Shaping a Nanobody Against a Bacterial Thioredoxin

The target is a thioredoxin from Eubacteriales, a member of a family of small redox proteins.

Target sequence: MELVIKSDNFEEKVIKSSKPVLVDFWATWCGPCQMQGPVIEQLADEAKDFYVGKVNVDEEPDLQMRYGISSIPSLLIFNNGECVKTLVGFHTKEQILNEMSGIIK

Starting nanobody: QVQLQESGGGLVEAGGSLRLSCLGSGLFSSLRLVGWFRQAPGKEREFVASIRMSKGKTNYADSVKGRFTISRDNAKNTVYLQMSSLKPEDTAVYYCAGLLYFSSYVWGQGTQVTVSS

Here is the predicted structure of the unmutated complex.
């Protein structure tokens, strides 16, 4: 189940997470984000060793500014409270899993 | 159009205080968020603090929590960064940045802060 991540719950859901967190930064007006959404939903349903969440950049400008989000979709991978990787643009499930496999260990 | 101009930088002893100002002109009231960033020589620019212009919600980098306070004066089109308990590692060029819409950032020219030991 994908997490709805906001400025007010970011510390709890992402920073203090016991597992890595994949975070999809998106907006309703973003065409490529529409393609990314189904992939993120599938990962959220299937993932056992990381969490999956979404941030709406229009609703959470603080997170946009803090992490320097300059294009969307952007997938940020957090591990132990730190952003360890950023994937800019659309990525397939296989591409995302390959990146996560390198981090989970 | 919005333009931002920083002021208030300078040389200060460790443990001292400075207040930076970010003065906005043009459509300053259109900014959703104003923040401060800093860049030390040879390092990447890093986030320091931000404030939502409508309701004043603030955010701080962990390295400055408890020492820095961001505030706003909408009547004067100004955002402040009050820096206290300054350390030599706070030495950097400080930039003011404003956010209009997604990825629509406006940057000031920067002001130098130097903290001597």
């Amino acid at each position: 189940m994908e997490l709805v991540i906001k400025s007010d719950n970011f510390e709890e859901k992402v920073i203090k997470s016991s597992k890595p967190v994949l975070v999809d930064f998106w907006a309703t007006w973003c065409g490529p984000c529409q393609m990314q959404g189904p992939v993120i939903e599938q990962l959220a349903d299937e993932a056992k060793d990381f969490y999956v969440g979404k941030v709406n950049v229009d609703e959470e400008p603080d997170l946009q500014m803090r992490y320097g989000i300059s294009s969307i979709p952007s997938l940020l991978i957090f591990n132990n409270g730190e952003c360890v990787k950023t994937l800019v643009g659309f990525h397939t499930k296989e591409q995302i899993l390959n990146e996560m496999s390198g981090i989970i260990k | 159009q919005v333009q931002l101009q920083e002021s208030g930088g300078g040389l200060v002893e460790a443990g001292g205080s400075l207040r930076l100002s970010c003065l906005g002109s043009g459509l300053f009231s259109s900014l959703r968020l104003v923040g401060w960033f800093r860049q030390a020589p040879g390092k990447e620019r890093e986030f320091v603090a931000s404030i939502r212009m409508s309701k004043g919600k603030t955010n701080y980098a962990d390295s400055v929590k408890g020492r820095f306070t961001i505030s706003r004066d909408n009547a004067k089109n100004t955002v402040y960064l009050q820096m206290s308990s300054l350390k030599p590692e706070d030495t950097a060029v400080y930039y003011c940045a404003g956010l209009l819409y997604f990825s629509s950032y406006v940057w000031g020219q920067g002001t130098q802060v130097t903290v001597s030991s």

The site comprises a helical stretch of the target, including P61, D62, Q64, M65 and R66, and loop residues such as S7, W29, D58 and G68 to S70. Numbering runs sequentially along each chain, with no antibody scheme. All structures and binding changes here are computed, not measured. Each candidate mutates the incumbent, the best nanobody so far, and is compared with it.

The first candidate is Y105->D in CDR3, where the tyrosine packs on target M65 and hydrogen-bonds to the Q64 backbone. If this mutation is made, binding is likely to be comparable. The aspartate makes no steady contact, and binder S103 loses its backbone bond to target Q64. These losses leave the tie unexplained, and the incumbent stays.

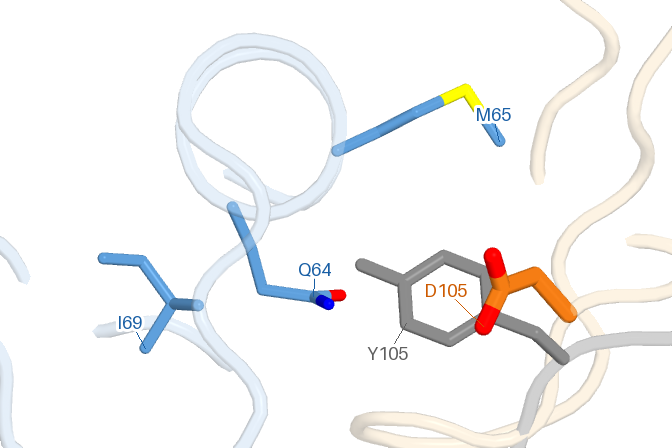
Y105->D beside target Q64, M65 and I69, with the old side chain gray, the new one orange and the target's residues blue. Only one of the repeated predictions is pictured each time, with dashes for its possible hydrogen bonds; the text goes by what most predictions agree on, which may be fewer bonds.

S103->K changes a CDR3 serine that hydrogen-bonds to target Q64 and S70. If it is introduced, the predicted verdict is impairment. The model cannot place this candidate confidently, perhaps because lysine is too long for the space.

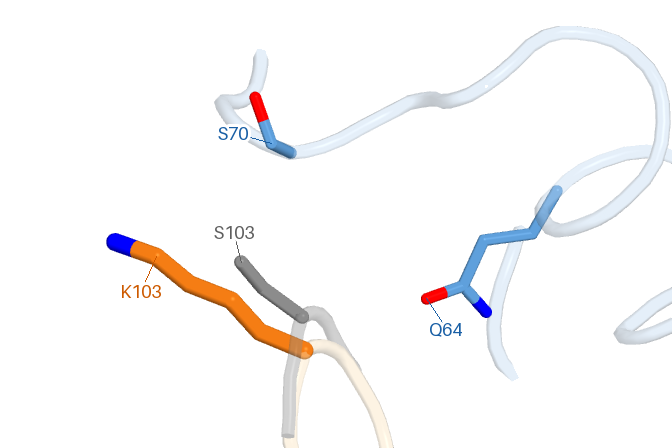
S103->K with target Q64 and S70.

In CDR2, N59->H replaces a hydrogen-bond partner of target D62. It is predicted to preserve affinity. Histidine keeps the bond and also packs on D62, so either polar side chain seems to serve. The asparagine is retained.

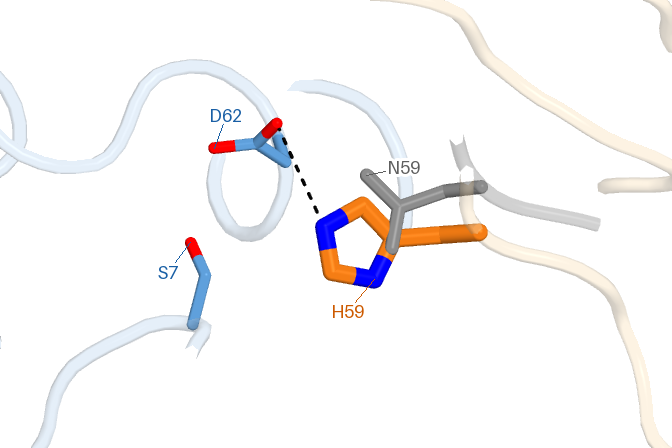
N59->H with target S7 and D62.

S104->L alters a CDR3 residue with no steady target contact. If it is made, binding is likely to be far better. The leucine has no steady contact either, but neighboring Y105 now packs on target I69 and S70. Meanwhile, binder R52 and K57 lose salt bridges to target E60 and D8, and binder F102 leaves target I69. The gain may be indirect, through a reshaped loop. This candidate becomes the incumbent.

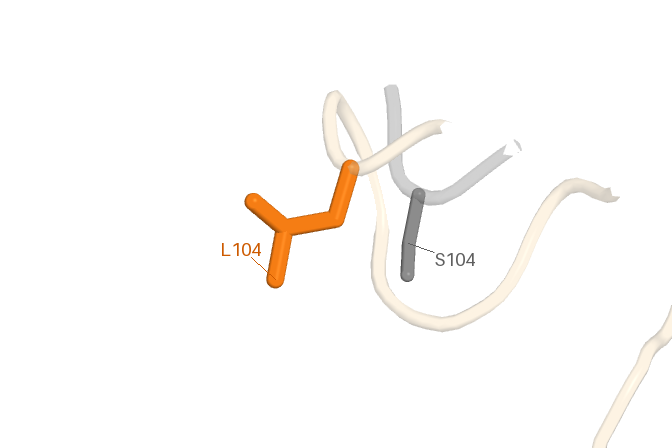
S104->L, with no target residue close enough to draw.

R32->W in CDR1 removes an arginine that packs on target P61 and hydrogen-bonds to the D58 backbone. The predicted verdict is severe impairment. No reliable pose emerges. A rigid indole probably cannot match arginine's reach and charge beside this acidic loop.

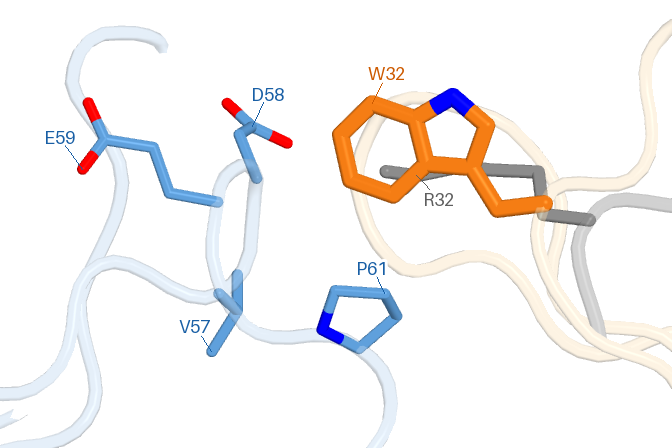
R32->W with target V57, D58, E59 and P61.

F102->T changes a CDR3 ring that rests on target W29. Compared with the incumbent, it is predicted to reduce affinity. Threonine only grazes W29, and the lost aromatic packing appears to outweigh new polar contacts elsewhere with target D62 and Q64.

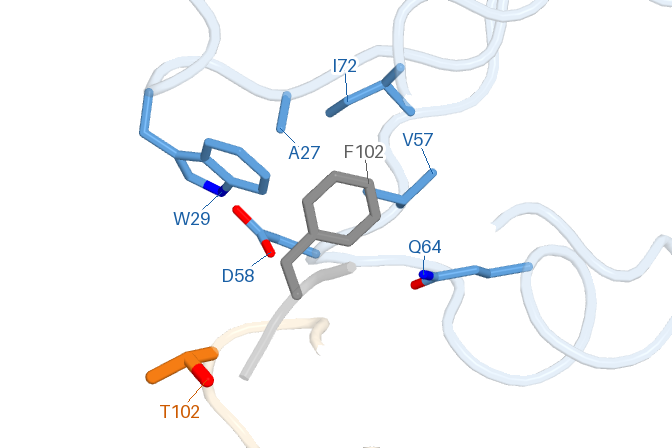
F102->T with target W29, V57, Q64 and I72.

S50->R replaces a CDR2 serine lying against target M65. If it is made, binding is likely to be far poorer. The complex has no dependable pose. A long cation may crowd the methionine and be repelled by nearby target R66.

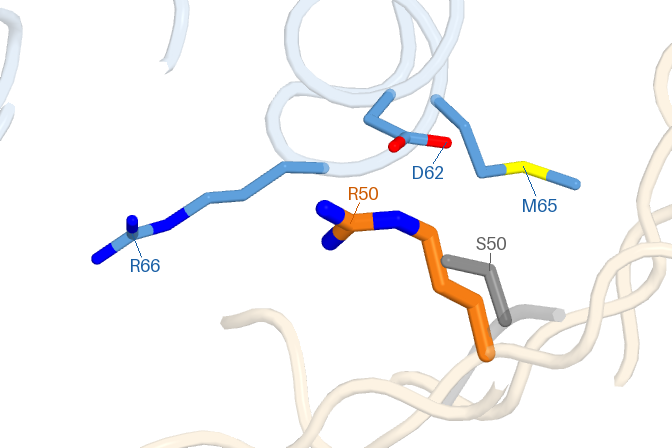
S50->R with target D62, M65 and R66.

The next candidate combines A97->M and S103->K in CDR3, where the alanine brushes target M65 and the serine now packs on target W29. The expected verdict is severe impairment, and the pose is uncertain. The lysine was already unfavorable in the starting design, but the share of each mutation here is unknown.

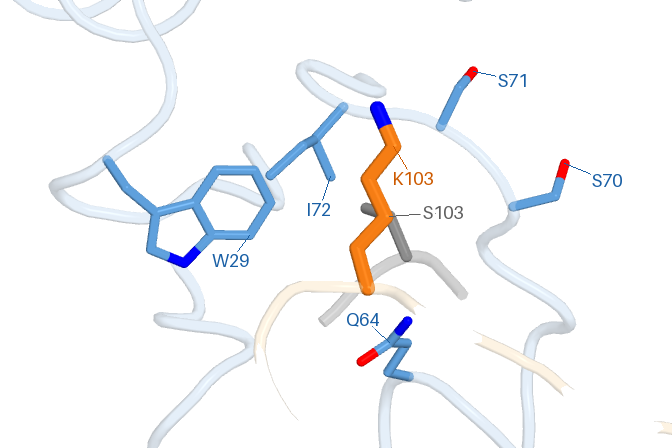
S103->K with target W29, Q64, S70 and I72.

R52->K alters a CDR2 arginine that packs on target P61 and D62 and forms a salt bridge with the latter. It is predicted to reduce affinity sharply. Lysine scarcely reaches either residue. Since the charge is unchanged, arginine's length and broad, flat tip may be what counts.

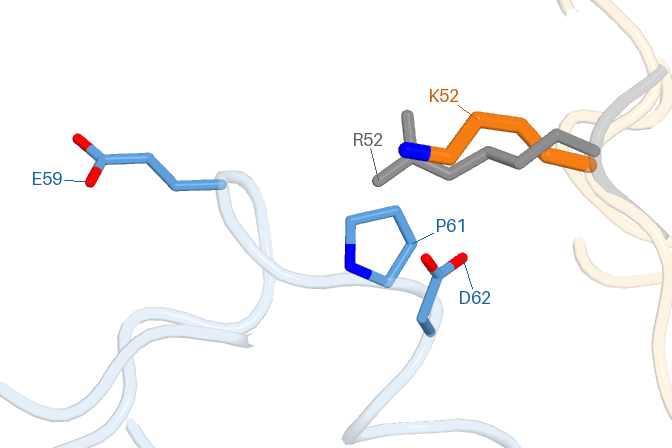
R52->K with target E59, P61 and D62.

S103->H again replaces the serine against target W29. If it is made, binding is likely to be poorer. Histidine packs on target W29, Q64 and I72 and hydrogen-bonds to Q64, while binder Y105 gains a bond to the Q64 backbone. The added contacts do not explain the loss, though a larger residue may strain the loop.

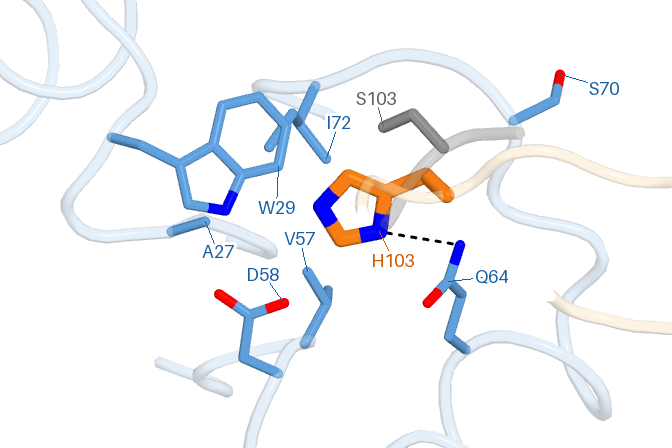
S103->H with target W29, Q64, S70 and I72.

K57->R and Y105->W come together. The CDR2 lysine skims target S7 and D62, while the tyrosine packs on target I69 and S70 and hydrogen-bonds to the I69 backbone. The predicted verdict is improvement. Arginine remains at the margin, while tryptophan keeps the tyrosine's contacts and spreads onto target Q64, M65 and G68. Broader coverage is a plausible cause, but neither mutation is tested alone. Both enter the incumbent.

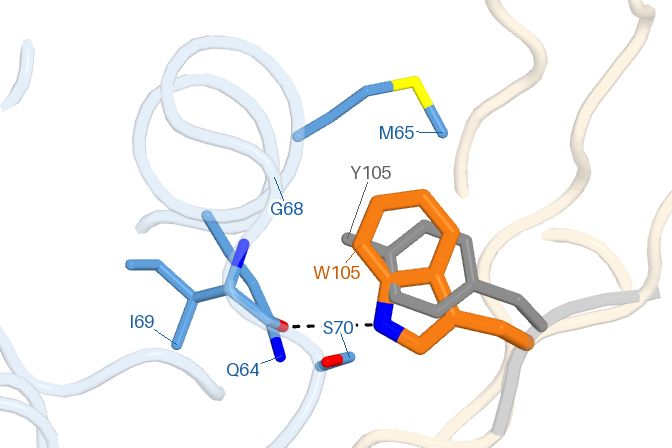
Y105->W with target Q64, M65, G68, I69 and S70.

L100->S changes a CDR3 residue without steady target contact. It is predicted to preserve affinity. Serine also stays clear of the target. Binder L99 gains packing on target M65 and binder R32 loses a salt bridge to target D58, changes that may offset each other. The leucine stays.

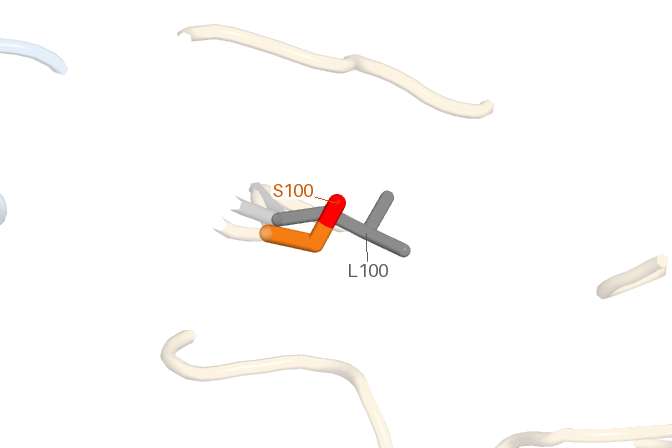
L100->S, with no target residue near enough to show.

L33->V shortens a CDR1 side chain that packs on target P61, D62 and M65. If it is made, binding is likely to be better. Valine keeps all these contacts. Binder R57 gains a hydrogen bond to target S7 and binder L99 reaches target M65, although binder N59 loses its bond to target D62. The smaller residue may let the helix settle more snugly, and it is carried forward.

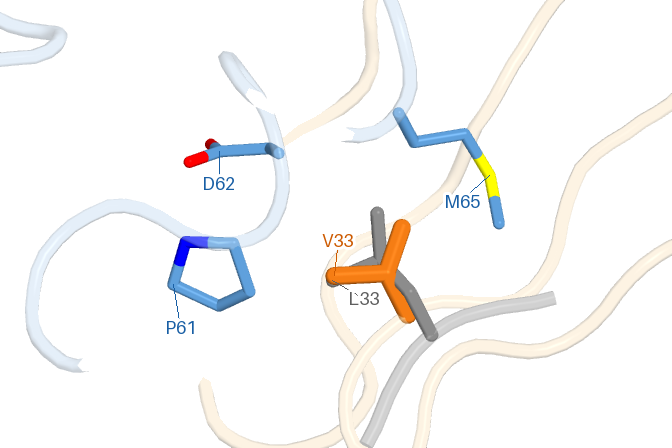
L33->V with target P61, D62 and M65.

R52->Y replaces the arginine that packs on target P61 and pairs with target D62. The predicted verdict is no appreciable change. Tyrosine gives up the salt bridge but packs on both residues. Together with the lysine result, this suggests that covering the helix matters more here than charge. The arginine is kept.

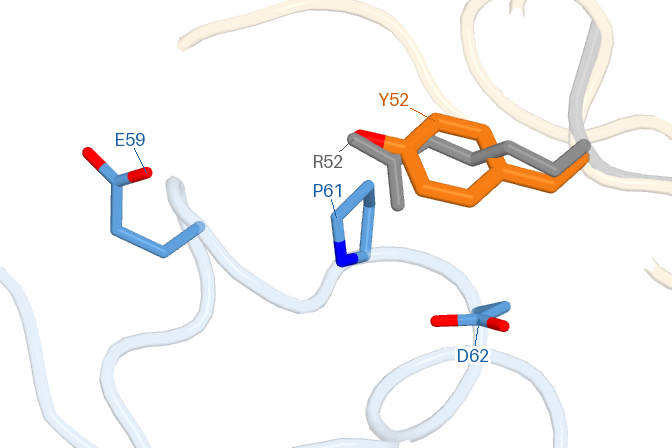
R52->Y with target E59, P61 and D62.

F102->Y adds a hydroxyl to the ring on target W29. It is predicted to preserve affinity. The packing persists, consistent with the ring being the useful feature, and the incumbent is unchanged.

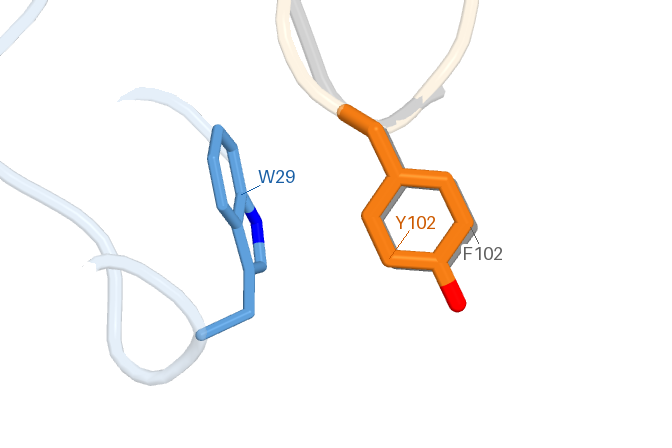
F102->Y with target W29.

L99->M changes a CDR3 leucine that packs on target Q64 and M65. If it is made, binding is likely to be comparable. Methionine holds Q64 but loses M65, suggesting some latitude in hydrophobic shape. It is not adopted.

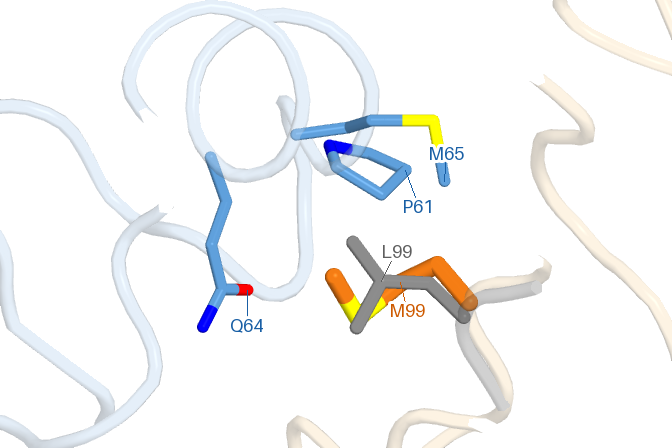
L99->M with target P61, Q64 and M65.

G98->L and S103->T are paired in CDR3. The glycine lightly touches target M65, and the serine packs on target W29 and hydrogen-bonds to Q64. The expected verdict is severe impairment. Leucine still only brushes M65, threonine makes just glancing contacts, and binder F47 loses its packing on target M65. Added bulk may displace the loop, but the two mutations cannot be separated.

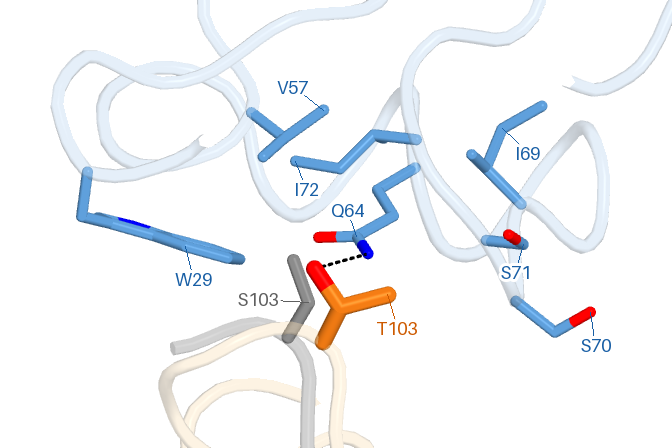
S103->T with target W29, Q64, I69, S70 and I72.

The best design carries L33->V, K57->R, S104->L and Y105->W. It has a confidently modelled interface and is predicted to bind far better than the start.

Final nanobody: QVQLQESGGGLVEAGGSLRLSCLGSGLFSSLRVVGWFRQAPGKEREFVASIRMSKGRTNYADSVKGRFTISRDNAKNTVYLQMSSLKPEDTAVYYCAGLLYFSLWVWGQGTQVTVSS

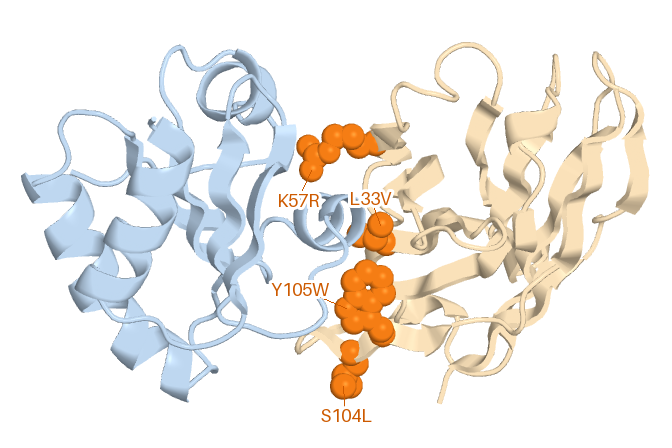
The final complex, with the target pale blue, the binder pale orange and the side chains that differ from the start as orange spheres.

The predictions favor a binder that surrounds target M65 with close packing, supplied here by V33, framework F37 and F47, S50, L99 and W105. Valine is preferred to leucine at binder position 33. On the acidic side, they favor binder R32 at target D58 and P61, and arginine or tyrosine at binder position 52 over target P61 and D62. Target W29 suits an aromatic ring at binder position 102, with a small serine beside it at 103. Leucine is strongly favored at binder position 104 despite having no steady contact. Binder W105, covering target G68 to S70, and R57, reaching target S7 and D62, are supported as a pair.

The binder changes to avoid, according to the predictions, are tryptophan at 32, arginine at 50, lysine at 52, threonine at 102 and larger residues at 103. Added bulk at 97 or 98 is suspect, but was tried only alongside a change at 103.